Biochemist: How does the starting minibinder sit on its target, ribosomal protein S18 acetylase RimI-like enzyme?

Target: MPRVSLSSPGSSPPYTAPESIRMRPPPVTVPVRVRRAEVSDLDDLVALEESSFAHDRLSRAQYRRHLDSESAQVLVASANHRRFLGTAVVFFRRGSKVARLYSLATKPEARGKGVGSALIEAAEIAARAHRCRSLRLEVRTDNVAAIGIYERLGYTRIGTYPKYYQDGADALRFEKLFA

Starting binder: MEEIPLKSKELLEELKKIFKKYKPKKRYRFPSEGEIVDAAIVRRDGRLYLRLVFYPIKNGKKAKDPEIIYFEVEEN

This is the structural model for those sequences.
Amino acid sequence: MPRVSLSSPGSSPPYTAPESIRMRPPPVTVPVRVRRAEVSDLDDLVALEESSFAHDRLSRAQYRRHLDSESAQVLVASANHRRFLGTAVVFFRRGSKVARLYSLATKPEARGKGVGSALIEAAEIAARAHRCRSLRLEVRTDNVAAIGIYERLGYTRIGTYPKYYQDGADALRFEKLFA
Amino acid sequence: MEEIPLKSKELLEELKKIFKKYKPKKRYRFPSEGEIVDAAIVRRDGRLYLRLVFYPIKNGKKAKDPEIIYFEVEEN
């Protein structure tokens, strides 16, 4: 298997190779990482759900069930290995090649830093790994910022559902077909 | 230096091309605990990222689900 190592020819203080043939970079910044959620994430997932949605909330029991389900994948975005930034929930239906991005939420301090886009891309990768050919979602018609993000990411409108949400708000339905 | 397994030789060549054009904005640690299966440059909110998709390897087994890491980069 081919292998890769990183060396940076920088103008900063030289990146010094470790004497023990190992690199130990200083822990200055940890990149955004998206992974499958684990039981240890439940408190953060529930807290974000409650702070993010006024209606149609997933309960703690629903999250716990989804963590073990073959028909769902809960994704967590983090920085510094442990700093929870946001989540996405993807549903799969037996016999369908269309995955559903059911939930997407980011903490306020994570907004404007590409975390939402990272979660959406991770959901697309999860859908492809589940042998789906597309990812669909619903979004409130009044959520102009989210609509813009989906359109820029290549989603197209495929429908509108009146009074879709518990508070009576309408939804747009989007879909992205994978190449 | 710890080596990171890659899915294919084609991916290695793509990574070499990427690193000729881009450099990490900060010092980052590559994931050493998994096999990298995809790499791409993505632009978000006026910033450039190297996106890596990898499958963690635990106890000699490749995980069923991938993980994704984003490193901020800039053009050389």
């Amino acid at each position: 298997m081919p292998r890769v190592s990183l060396s940076s020819p920088g103008s900063s203080p030289p990146y010094t190779a470790p004497e023990s043939i190992r690199m130990r970079p200083p822990p200055v910044t940890v990149p955004v990482r998206v992974r499958r959620a684990e039981v240890s994430d439940l408190d953060d997932l529930v807290a974000l759900e409650e702070s993010s949605f006024a209606h149609d909330r997933l309960s703690r029991a629903q999250y716990r069930r989804h963590l073990d389900s073959e028909s769902a994948q809960v994704l967590v975005a983090s920085a510094n290995h442990r700093r929870f930034l946001g989540t996405a929930v993807v549903f799969f239906r037996r016999g369908s090649k269309v995955a559903r991005l059911y939930s997407l939420a980011t903490k306020p301090e994570a907004r404007g830093k590409g975390v939402g886009s990272a979660l959406i891309e991770a959901a697309e990768i999860a859908a492809r790994a589940h042998r789906c050919r597309s990812l669909r979602l619903e979004v409130r018609t009044d959520n102009v910022a989210a609509i813009g993000i989906y359109e820029r990411l290549g989603y197209t409108r495929i429908g509108t559902y009146p009074k879709y949400y518990q508070d009576g708000a309408d939804a747009l339905r989007f879909e992205k077909l994978f190449a | 230096m710890e080596e990171i397994p890659l899915k294919s030789k084609e991916l290695l060549e793509e990574l070499k091309k990427i690193f000729k054009k881009y450099k990490p904005k900060k010092r980052y640690r590559f994931p050493s605990e998994g096999e990298i299966v995809d790499a791409a440059i993505v632009r978000r909110d006026g910033r450039l990222y190297l996106r890596l998709v990898f499958y963690p390897i635990k106890n000699g087994k490749k995980a069923k689900d991938p993980e994704i890491i984003y490193f901020e980069v800039e053009e050389n």

Structural biologist: Its fourth strand pairs with the target's through backbone hydrogen bonds, binder Ile68 to Val34 and Tyr70 to Val32. Their side chains meet the target helix spanning Ser117 to Ile125, while binder Glu67 and Asp65 form salt bridges with target Arg33 and Arg36. All structures and outcomes here are computed, and none has been tested experimentally.

Biochemist: What does Arg27→Ala + Val53→Ile do to the binder?

Structural biologist: It scores level with the parent sequence, which stays. Arg27 only grazes target Thr29, so alanine gives up little, and isoleucine rests on target Ile125 as valine does.

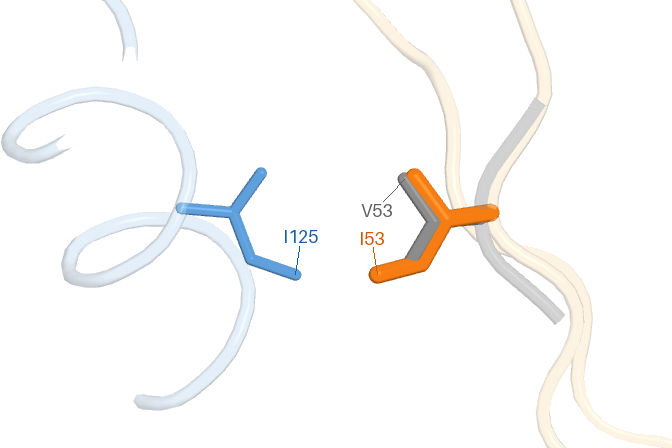
Val53→Ile beside target Ile125, with the old side chain gray, the new one orange and target residues blue. In every panel, a dashed line is a polar contact in that particular model; the text goes by what most predictions agree on, which may be fewer bonds.

Biochemist: And Glu2→Lys + Val53→Ile?

Structural biologist: This scores above the parent sequence and replaces it. The pose shifts, but position 2 has no stable target contact and position 53 still meets target Ile125, leaving the gain unexplained.

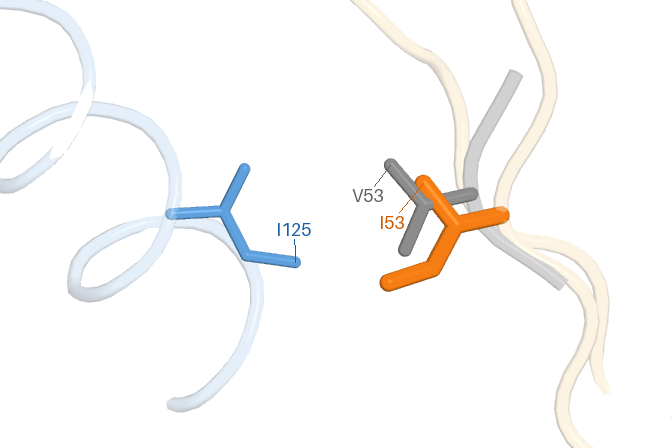
Val53→Ile near target Ile125.

Biochemist: What about Tyr28→Arg + Glu72→Lys?

Structural biologist: The pair is predicted to be severely damaging, and no reliable pose emerges. Tyr28 lies against target Pro31, while Glu72 has no steady partner. Losing that ring packing could matter, as could adding positive charge near an arginine-rich strand.

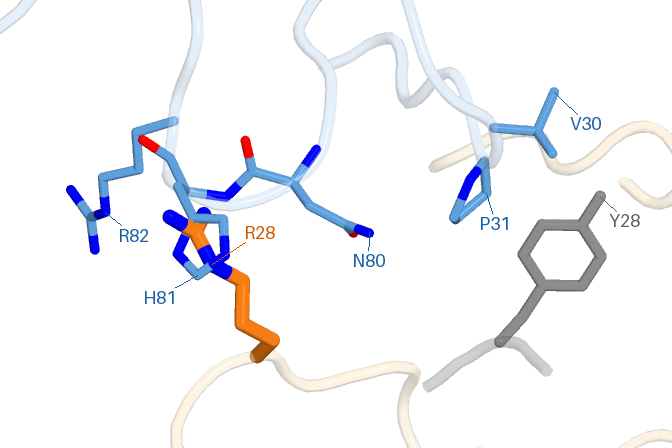
Tyr28→Arg overlaid on the earlier pose, near target Val30, Pro31 and Arg82.

Biochemist: How does Arg44→Leu fare?

Structural biologist: It scores far above the parent sequence and is carried forward. Arginine, on the second strand, touches target Gly114 and Ser117 and pairs with Glu121. In a shifted pose, leucine packs against target Ser117, Glu121 and Leu153, suggesting that compact hydrophobic packing is worth more here than the salt bridge. Binder Arg47 also gains contacts with target Gly112 and Lys113.

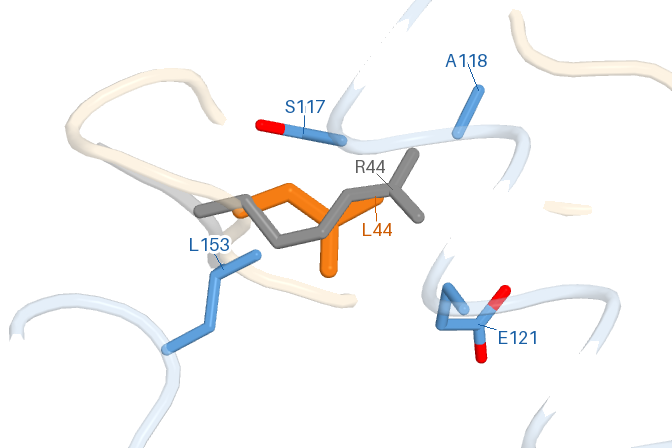
Arg44→Leu among target Ser117, Ala118, Glu121 and Leu153, with the old binder overlaid on the new pose.

Biochemist: What happens with Ser8→Ile + Arg27→Glu?

Structural biologist: The design scores below the parent sequence. Arg27 now lies against target Val28 and forms a backbone hydrogen bond with Thr29. Glutamate does neither, and binder Arg29 loses its own backbone bond to Thr29. Position 8 makes no lasting contact, so the loosened loop is the likelier cause.

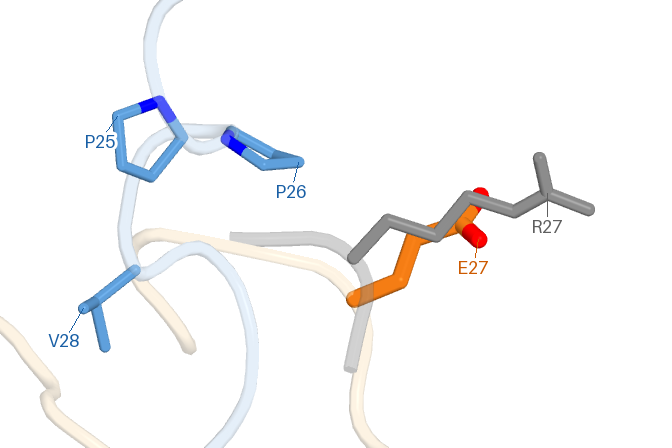
Arg27→Glu near target Pro25, Pro26 and Val28.

Biochemist: And Tyr70→Asp, in the fourth strand?

Structural biologist: Heavy damage is predicted. Tyrosine packs against and hydrogen-bonds to target Ala118 and Glu121, whereas aspartate keeps only the backbone bond to Val32. It is probably too short to fill the space, and it brings negative charge toward Glu121.

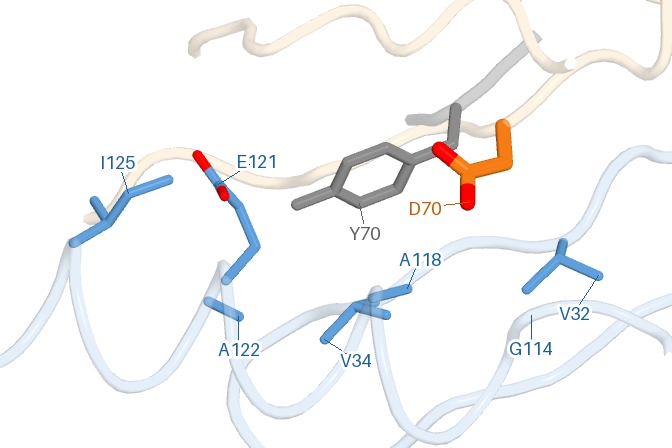
Tyr70→Asp among target Val32, Val34, Ala118 and Glu121.

Biochemist: Where does Met1→Lys + Glu67→Lys land?

Structural biologist: Far below the parent sequence. Position 1 has no steady contact. Lys67 still touches target Arg35, but the salt bridge to Arg33 is gone. Like charges meeting there plausibly explain the drop, though neither mutation is isolated.

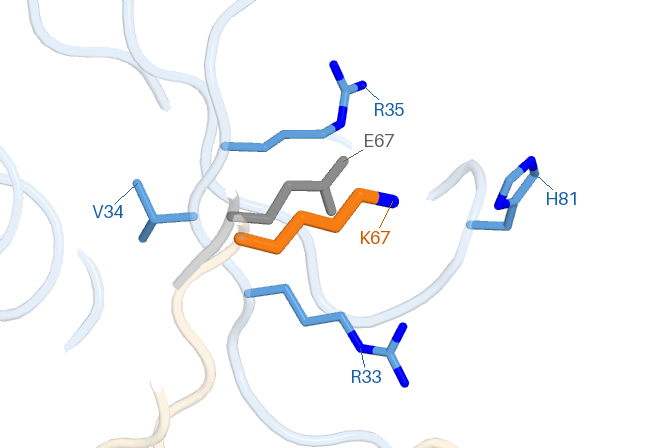
Glu67→Lys beside target Arg33 and Arg35.

Biochemist: What about Val42→His?

Structural biologist: It is predicted to be very damaging. Valine hardly reaches target Glu121, and histidine hydrogen-bonds to it. But the pose shifts, taking binder Leu44 off Glu121 and Arg51 off target Ile125. The larger ring seems to buy its bond at the expense of neighboring packing.

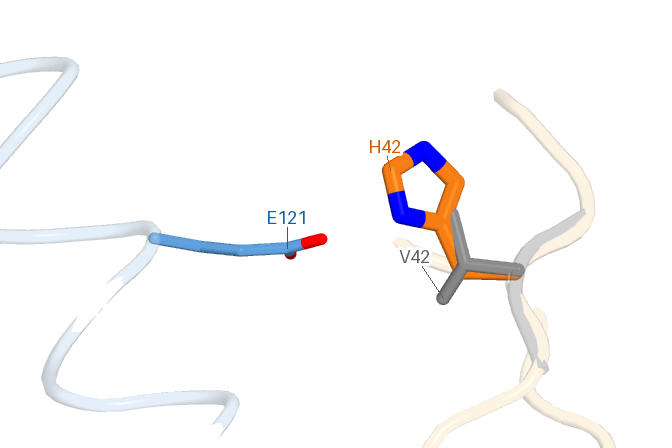
Val42→His beside target Glu121, with the old binder overlaid on the new pose.

Biochemist: And Arg29→Ser + Glu35→Phe?

Structural biologist: This scores far below the parent sequence and adopts a different pose. Position 29 loses its backbone bond to target Thr29, while position 35 has no stable contact before or after. Serine could make that bond too, so the effect may be indirect, through the binder's shape.

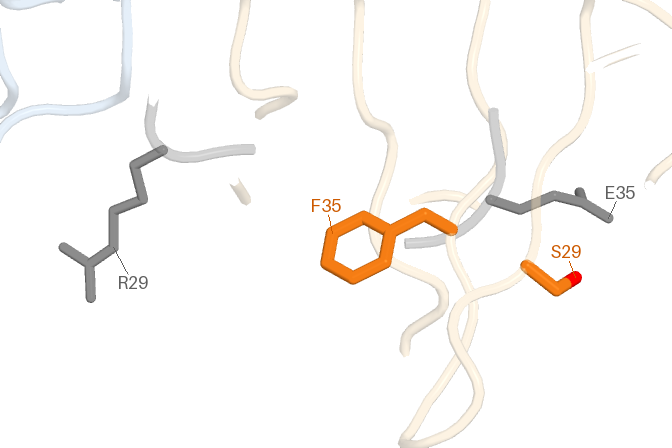
Arg29→Ser + Glu35→Phe, with the old binder overlaid on the new pose and no target residue close enough to draw.

Biochemist: How about Ile4→Leu + Glu74→Lys?

Structural biologist: Predicted to be advantageous, this becomes the parent sequence. Neither position holds a target contact. Binder Asp65 gains packing against target Arg36 and Glu67 loses it against Arg35, an exchange that doesn't clearly explain the improvement.

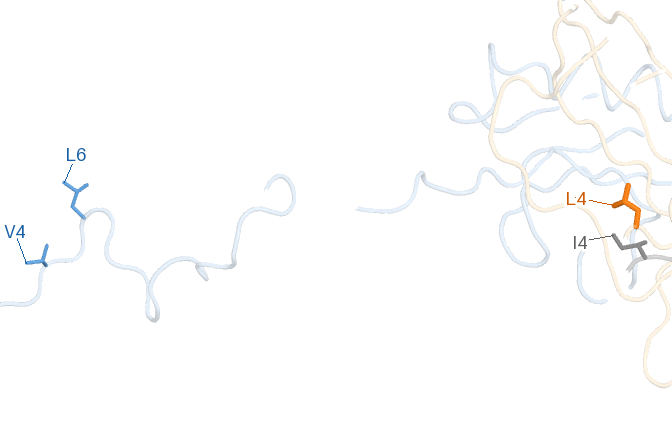
Ile4→Leu near target Val4 and Leu6.

Biochemist: What does Ile68→Gln do?

Structural biologist: It scores below the parent sequence. Glutamine keeps the backbone bond to target Val34 and still touches Ala122 and Ile125, but a polar amide presumably suits that hydrophobic patch less well. Binder Arg27 and Arg29 also lose their backbone bonds to target Thr29.

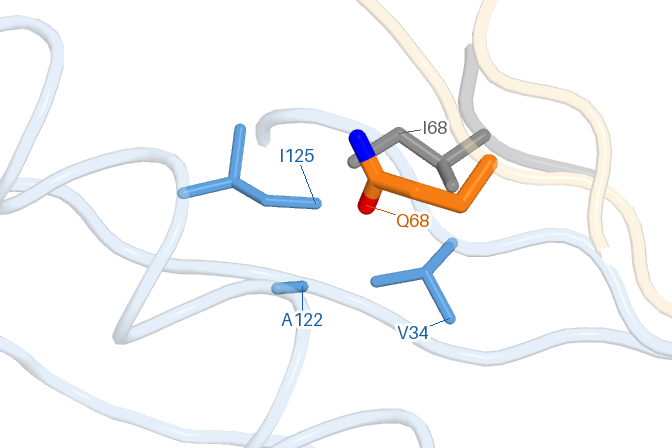
Ile68→Gln against target Val34, Ala122 and Ile125.

Biochemist: And Arg47→Lys + Asp65→Asn?

Structural biologist: These are predicted to be tolerated, with no real change, so the parent sequence stands. Lysine merely brushes target Gly112, giving up arginine's hydrogen bond there and its packing on Lys113. Asparagine stays against target Arg36 without the salt bridge. Those interactions appear dispensable.

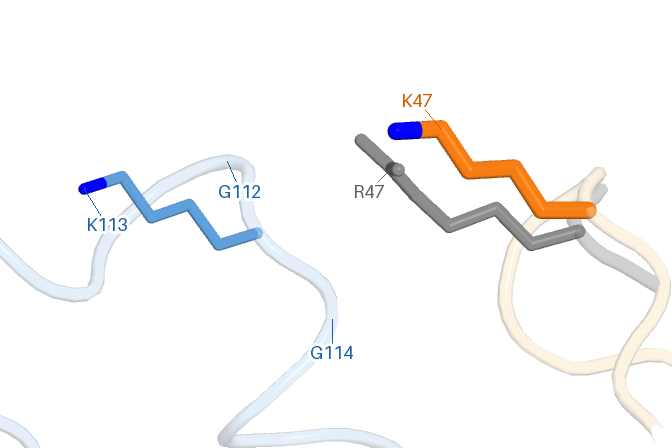
Arg47→Lys beside target Gly112, Lys113 and Gly114.

Biochemist: What about Tyr70→Trp?

Structural biologist: The design scores far below the parent sequence. Tryptophan keeps hydrogen bonds to target Val32 and Glu121 and packs against Val32, Val34 and Ala118, but loses tyrosine's bond to the Ala118 backbone. The pose shifts, and binder Arg27 and Tyr28 lose contacts with target Thr29. With aspartate also scoring poorly, the site seems to need tyrosine's particular size and hydroxyl.

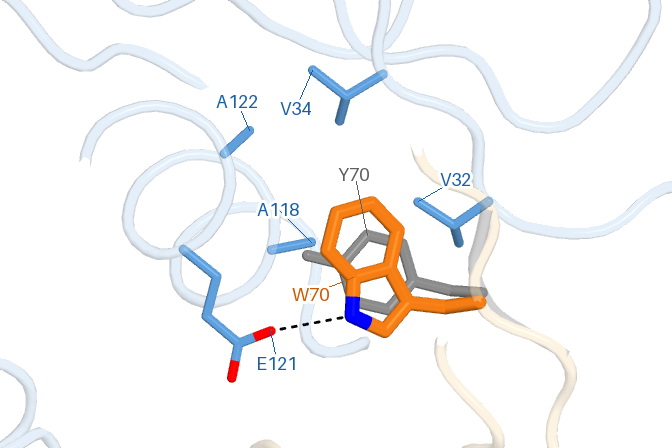
Tyr70→Trp among target Val32, Val34, Ala118 and Glu121, with the old binder overlaid on the new pose.

Biochemist: How does Arg27→Ser + Leu44→Asn do?

Structural biologist: The predicted damage is large. Ser27 lets go of target Val28 and Thr29. As the pose shifts, Asn44 leaves the Ser117, Glu121 and Leu153 patch for target Pro25 and Pro26. Either loss could be responsible.

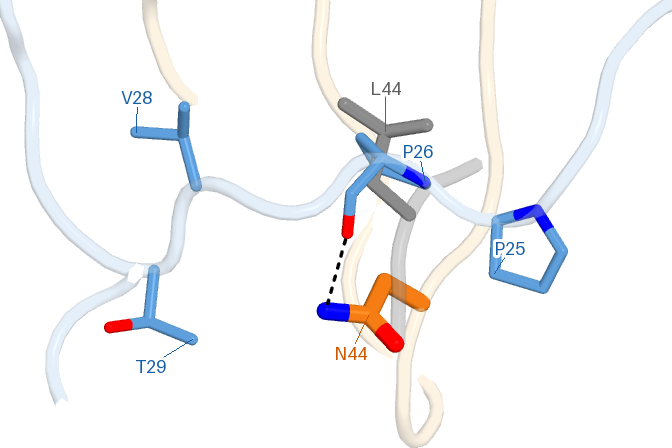
Leu44→Asn near target Pro25, Pro26, Val28 and Thr29, with the old binder overlaid on the new pose.

Biochemist: And Arg27→Asn alone?

Structural biologist: That scores below the parent sequence. Asparagine only skims target Val28 and Thr29, and binder Tyr28 comes off Thr29. Arginine's long chain probably steadies this loop. The earlier design with alanine was tolerated, but position 27 was then scarcely engaged.

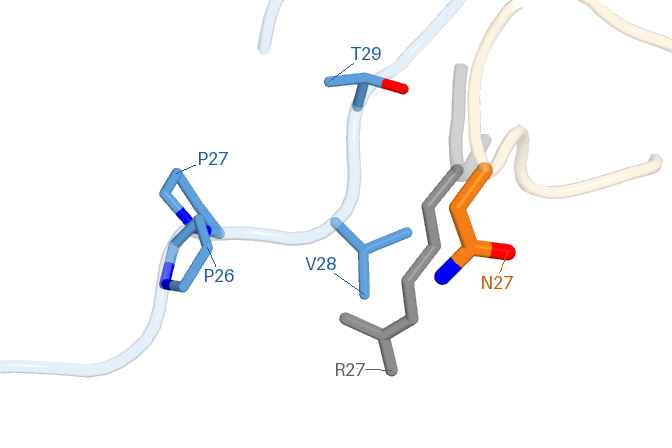
Arg27→Asn beside target Pro26, Pro27, Val28 and Thr29.

Biochemist: Which design is best overall?

Structural biologist: The one carrying Glu2→Lys + Ile4→Leu + Arg44→Leu + Val53→Ile + Glu74→Lys. It scores far above the start, with a confidently predicted interface.

Final binder: MKELPLKSKELLEELKKIFKKYKPKKRYRFPSEGEIVDAAIVRLDGRLYLRLIFYPIKNGKKAKDPEIIYFEVKEN

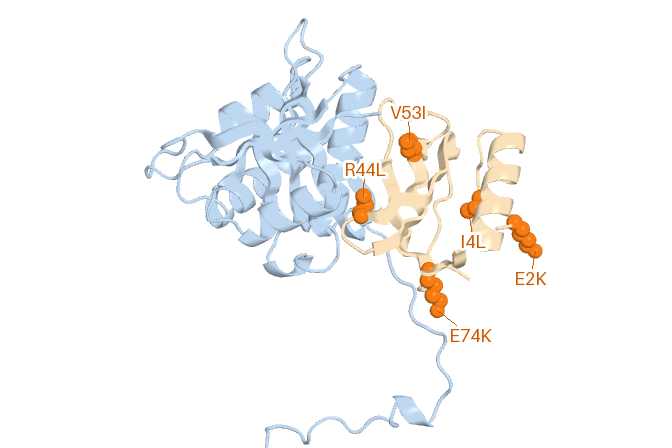
The final complex, target pale blue and binder pale orange, with side chains changed from the start as orange spheres.

Biochemist: So what does this target want?

Structural biologist: The predictions favor a binder strand paired with target Val32 and Val34, with hydrophobic Ile68 against Ala122 and Ile125, and Tyr70 reaching Ala118 and Glu121. They favor leucine at binder position 44, near target Leu153, and arginine at 27, in a loop running along target Val28 to Pro31. Less certainly, since these changed only in pairs, they favor aromatic Tyr28 and an acid at 67 facing target Arg33. Binder positions 47 and 65 look more forgiving. The predictions disfavor aspartate or tryptophan at 70, polar glutamine at 68 and bulky histidine at 42, where a new hydrogen bond comes with lost packing.